User: Which surface of the target does this minibinder cover? The target is a MaoC family dehydratase from Sphingomonadaceae.

Target: MPISTLDEIRSKIGQPVGSSDWIEVGQDRISQFADATEDHQFIHVDPKAAEAAGLGGTIAHGFLSLSLLSRMAADVMLIPDTTKMALNYGLDRVRFLAPVKAGKRVRGHFTLDGIDEKSPGQLLIRQTVTVEIEGEDKPALTAQWLGLIFT

Starting binder: GKPLNFSPEKIEELKDYVADTYEFYVDYYYGADEENESYLDKFDAEDEPNLFLLALSAAPGMTPEQVPEFRKLFKKLAAEAKRALRRKKRR

Folding the sequences together gives this model.
């Protein structure tokens, strides 16, 4: 993760802070996620049935696309140089906006919404993440993501 | 295709989901231009297929044979969502 001073991070509030590399969402990854979450709906795991039902193939679980945020953040998320520990604190809002068809690539675009002192030695970092689908204008999801930094 | 076997409660939940998501989707992409209803026609052409797949994924337990009946239900719910959104944005 990129490391910066708190002053430098605060100067970027309201601005894009980076985009991740592309991640392929192949059928094998989708099927593994189905196994892990016990969600084997045919629209995720059965390409022939999905085609026969007129759906154009399988799609990823929305939660699979959401779960990739932590991988996307590894290349992008700014953290203060005084950080002792960082937690995935949660999400305020997530909206799924488009399905990710099997075989598409996705990447995350991060905007820093704010960084506030929640209490002494604790910083709340708020970011908006938009997950782009390769070759498509509409993102797979938008999420308001919360990090808690202990200094 | 085969019937859906949804309870009345499940149908109401799906109706609420479609209406809320339709409004969010339209506002997110096209804004709240109450004087230009053509954005709803653009939504139908470009974004309704995406919303259909999202709605289908939110209704677990469906079989491939049930998809045609789900598509009919979705079209009715989407039409209702569009009418409700038009009423909500008028003064």
């Amino acid at each position: 993760m990129p490391i910066s001073t708190l002053d430098e991070i605060r100067s970027k509030i309201g601005q894009p802070v980076g985009s991740s590399d592309w991640i392929e969402v192949g059928q094998d990854r989708i099927s593994q996620f189905a196994d892990a979450t016990e969600d084997h709906q045919f629209i995720h795991v059965d390409p022939k049935a999905a085609e026969a039902a007129g759906l154009g193939g399988t799609i990823a679980h929305g939660f699979l696309s959401l779960s990739l945020l932590s991988r996307m953040a590894a290349d992008v998320m700014l953290i203060p140089d005084t950080t002792k520990m960082a937690l995935n604190y949660g999400l305020d809002r997530v909206r799924f906006l488009a399905p990710v068809k099997a075989g598409k690539r996705v990447r995350g675009h991060f905007t820093l919404d704010g960084i506030d002192e929640k209490s002494p030695g604790q910083l709340l970092i708020r970011q908006t993440v938009t997950v782009e689908i390769e070759g498509e204008d509409k993102p797979a999801l938008t999420a308001q993501w919360l990090g808690l930094i202990f200094t | 295709g085969k019937p859906l076997n949804f309870s009345p409660e499940k149908i109401e939940e799906l109706k609420d989901y479609v209406a809320d998501t339709y409004e969010f989707y339209v506002d997110y992409y096209y804004g709240a231009d109450e004087e230009n209803e053509s954005y709803l026609d653009k939504f139908d052409a470009e974004d309704e297929p995406n919303l259909f797949l999202l709605a289908l994924s939110a209704a677990p337990g469906m079989t491939p044979e049930q998809v045609p009946e789900f598509r009919k239900l979705f079209k009715k719910l989407a039409a209702e969502a569009k009418r409700a959104l038009r009423r909500k944005k008028r003064r």

Advisor: It covers strand and loop residues around the target's R95 and L97, a loop carrying K138, and a largely hydrophobic patch around F42, I43 and L55. All structures and binding outcomes here are computed predictions, not measurements. Each step is compared with the parent, the best design so far.

User: What does S57E/P60G do to the binder?

Advisor: Predicted binding is improved, and this becomes the parent. In helix 3, S57 only grazes target Q41, I43 and I59, whereas the longer glutamate lies against I43 and H44 and hydrogen-bonds to the backbone of G62. Loop position 60 stays marginal. The added reach plausibly helps, but neither mutation is tested alone.

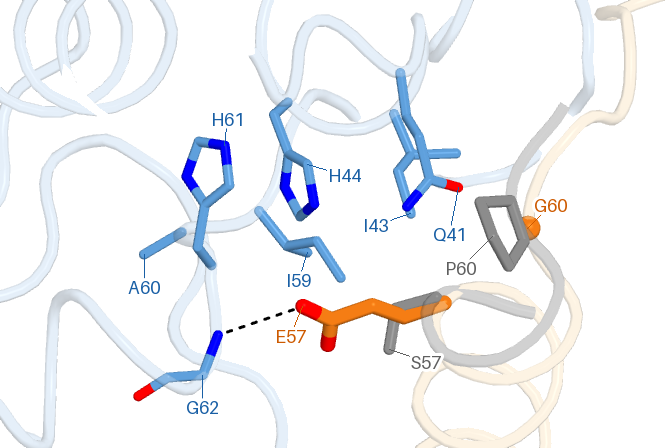
S57E/P60G near target Q41, I43, H44 and G62, with old side chains gray, new ones orange and target residues blue. In every panel, a dashed line is a polar contact in that particular model; the text goes by what most predictions agree on, which may be fewer bonds.

User: What about F52M, in helix 3?

Advisor: Predicted binding is unchanged, so the parent stays. Both hydrophobic side chains merely brush target L55.

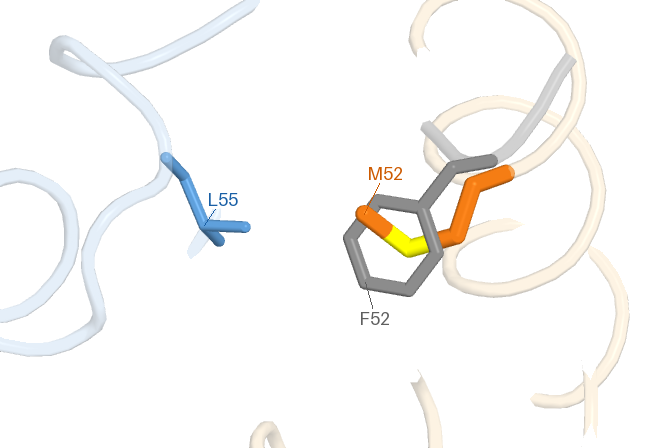
F52M beside target L55.

User: And Y29F/A81V?

Advisor: The calculation has no preference, and neither mutation is kept. Without its hydroxyl, the helix 1 ring still meets target K138 and P139 and adds L97. Position 81, in helix 4, makes no lasting contact. Binder E46 also comes near target D137, a like charge.

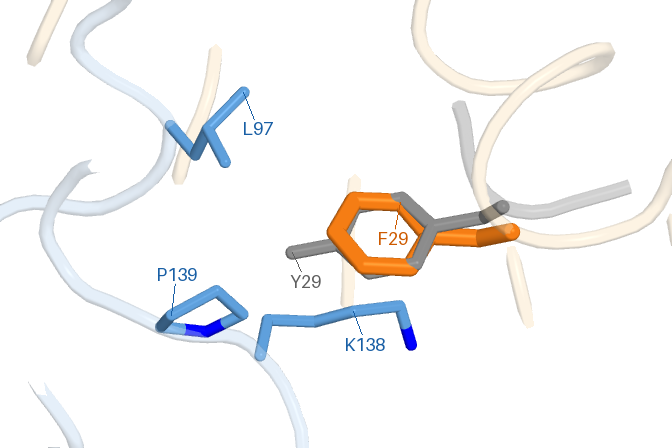
Y29F with target L97, K138 and P139.

User: How does G61D/R71M fare?

Advisor: It is disfavored by the calculation and dropped. Loop position 61 skims target Q41 either way, while position 71 in helix 4 loses its faint contact with target A53, G54 and L55. Binder Y28 and F52 actually gain packing, so the contacts offer no clear explanation.

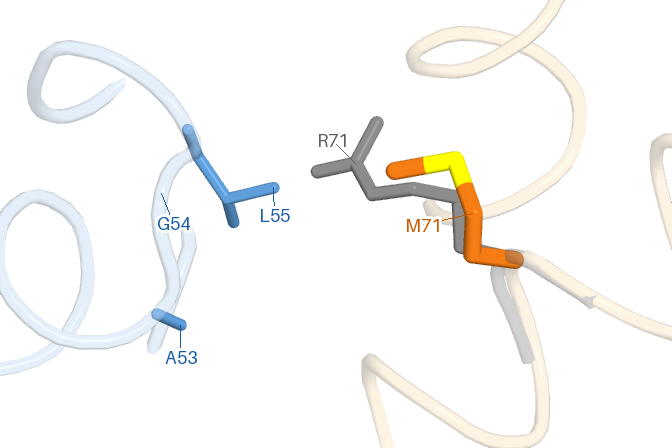
R71M with target A53, G54 and L55.

User: What happens with M62V, in the loop?

Advisor: It leaves predicted binding unchanged and is not adopted. Either residue scarcely reaches target F42. Hydrogen bonds appear from binder Y30 to target K138 and from the binder's E57 backbone to target Q41, without evident benefit.

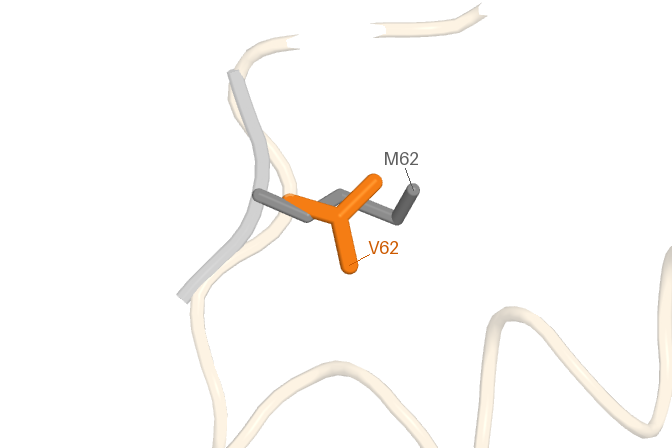
M62V, with no target residue close enough to draw.

User: And P49E/M62V?

Advisor: This pair is favored by the calculation and becomes the parent. Position 49 has no steady target contact before or after, and V62 remains peripheral. Binder F24 gains target T142, and the E57 backbone bond reappears. Since M62V alone is neutral, P49E seems responsible, by itself or together with valine. Replacing proline may change how helix 3 sits, though that is an inference.

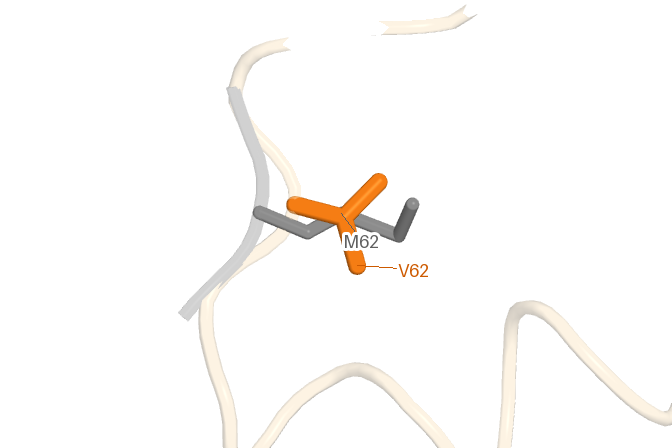
M62V in the paired mutation, with no target residue near enough to show.

User: What does D47W/N50I do in helix 3?

Advisor: Predicted binding is reduced, so the parent stands. Tryptophan rests against target K138 but cannot form the aspartate's salt bridge. Isoleucine keeps the asparagine's contacts with target A98 and P99 and adds K138, while binder F24 loses target T142. Giving the lysine hydrophobic neighbors in place of a countercharge may be the cost, although the mutations are not separated.

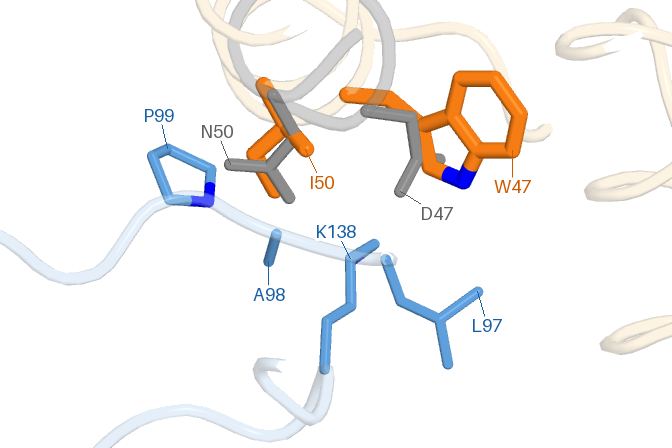
D47W/N50I with target L97, A98, P99 and K138.

User: How about I11K/F24Y, in helix 1?

Advisor: Predicted binding holds level, and the pair is set aside. Neither residue at 11 engages the target. Tyrosine at 24 preserves the ring's packing against target R93, R95 and L97, but not T142.

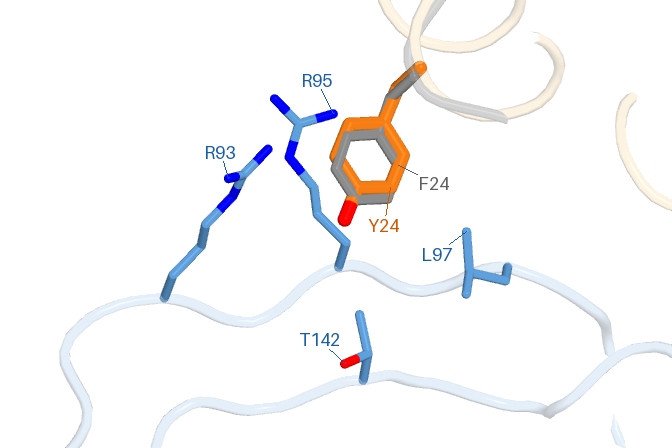
F24Y with target R93, R95, L97 and T142.

User: And F24Y alone?

Advisor: Again predicted binding is unchanged, and F24 stays. Tyrosine holds target R95 and L97 while giving up R93 and T142, which suggests that the first two matter more to this ring.

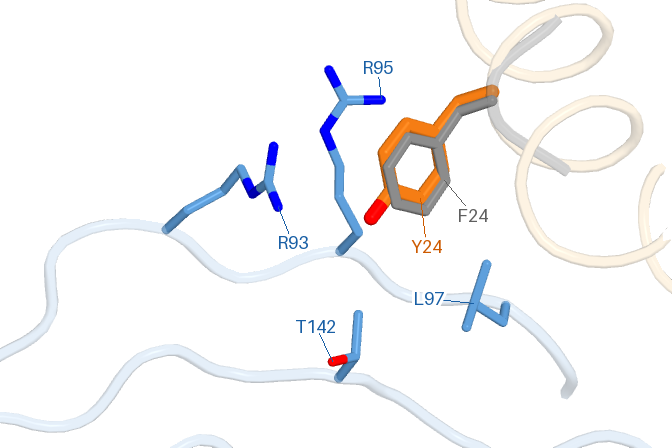
F24Y alone, beside target R93, R95, L97 and T142.

User: What comes of Y29I?

Advisor: Predicted binding is improved, making this the parent. Tyrosine spans target L97, K138 and P139, while isoleucine touches only K138, and the neighboring binder Y28 gains a hydrogen bond to target T142. A smaller, nonaromatic side chain may let helix 1 settle better.

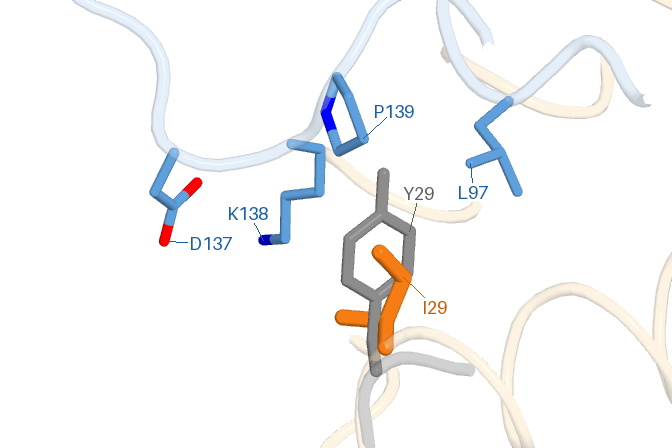
Y29I with target L97, D137, K138 and P139.

User: What about I29M/G61D?

Advisor: The calculation rates it level with the parent, which is retained. Methionine regains target L97 and P139, binder Y28 loses its hydrogen bond, and D61 loses the faint contact with target Q41. That hydrogen bond therefore seems dispensable, or else the added packing offsets its loss.

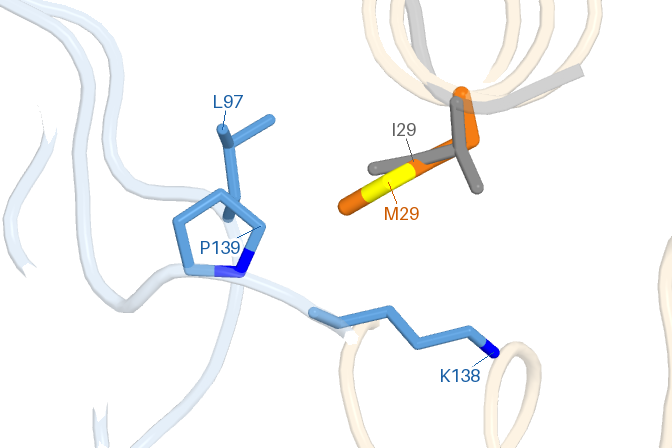
I29M with target L97, K138 and P139.

User: How does T21Y/F52Y compare?

Advisor: It reduces predicted binding and is discarded. In helix 1, tyrosine lies against target R95, which threonine hardly reaches. F52 sits against target L55 in this parent, and Y52 largely withdraws. A hydroxyl may suit that hydrophobic patch poorly, or bulk at 21 may be awkward, but the pair cannot tell us which.

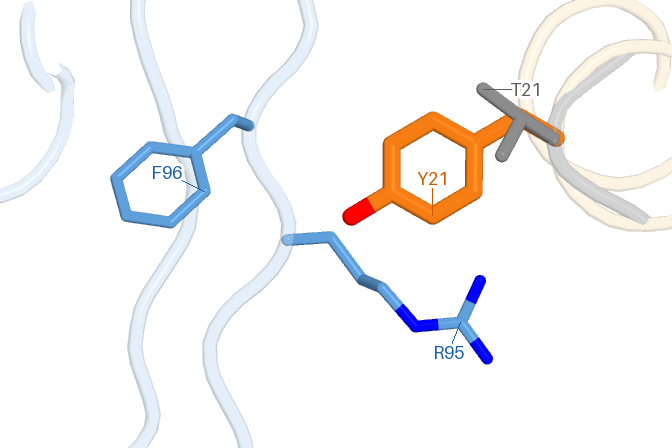
T21Y with target R95 and F96.

User: And L54E, in helix 3?

Advisor: No change in predicted binding results, so leucine stays. Glutamate contacts target F96 and L97 just as leucine does, perhaps through the nonpolar stem of its side chain.

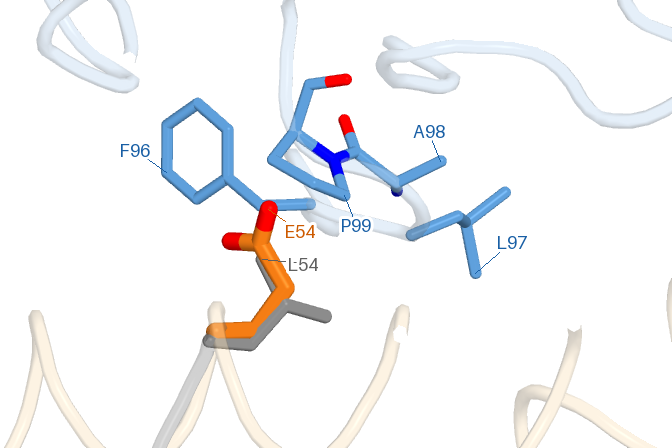
L54E with target F96, L97, A98 and P99.

User: What does F24Q do?

Advisor: The calculation disfavors it, and F24 is kept. Glutamine hydrogen-bonds to target R93 and still meets R95, but no longer covers L97 or T142. Binder Y28 and Y30 also lose their hydrogen bonds. Since tyrosine is tolerated here, a broad ring reaching L97 seems worth more than a new polar bond.

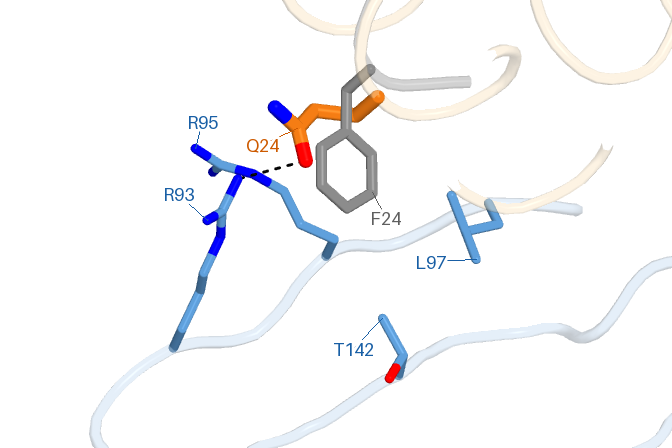
F24Q with target R93, R95, L97 and T142.

User: And T21D/Y28N, both in helix 1?

Advisor: Predicted binding is reduced, and neither is carried forward. D21 turns a glancing contact into a salt bridge with target R95, but the short N28 loses tyrosine's packing against target L97 and T142 and its hydrogen bond to T142. Binder Y25 and Y30 gain contacts without rescuing the design. Losing the ring is the likelier cause, though it is not isolated.

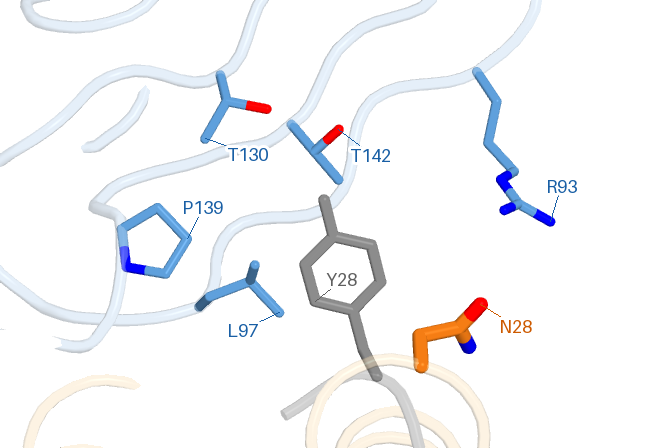
Y28N with target R93, L97, T130, P139 and T142.

User: Which design is best overall?

Advisor: The one carrying Y29I/P49E/S57E/P60G/M62V, whose predicted binding is greatly improved over the start and whose interface is modelled with confidence.

Final binder: GKPLNFSPEKIEELKDYVADTYEFYVDYIYGADEENESYLDKFDAEDEENLFLLALEAAGGVTPEQVPEFRKLFKKLAAEAKRALRRKKRR

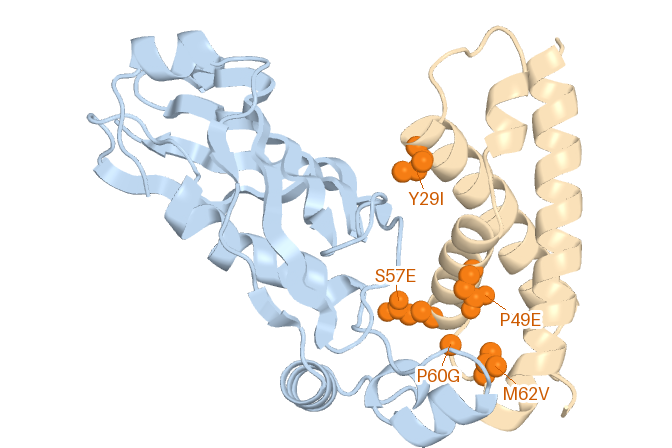
The final complex, with the target pale blue, the binder pale orange and side chains that differ from the start as orange spheres.

User: What does this target want from a binder?

Advisor: The predictions favor an aromatic ring at binder position 24, and probably at 28, covering target L97 and its neighbors. Beside target K138, they prefer isoleucine to tyrosine at 29 and appear to favor an acid at 47. Glutamate at 57, introduced with glycine at 60, reaches target H44 and the G62 backbone, while glutamate at 49 seems to help indirectly.

Binder D20 pairs with target R95, and the hydrophobic L53, L56, P64 and V67 cover the patch around target F42, I43 and L55, though none of these is varied. Position 54 tolerates either leucine or glutamate.

The predictions argue against glutamine at 24 and, less certainly because the evidence comes from pairs, against shrinking 28, making 47 and 50 hydrophobic, placing tyrosines at 21 and 52, or combining G61D with R71M. Extra contacts alone do not reliably improve predicted binding, particularly when they cost a ring over target L97.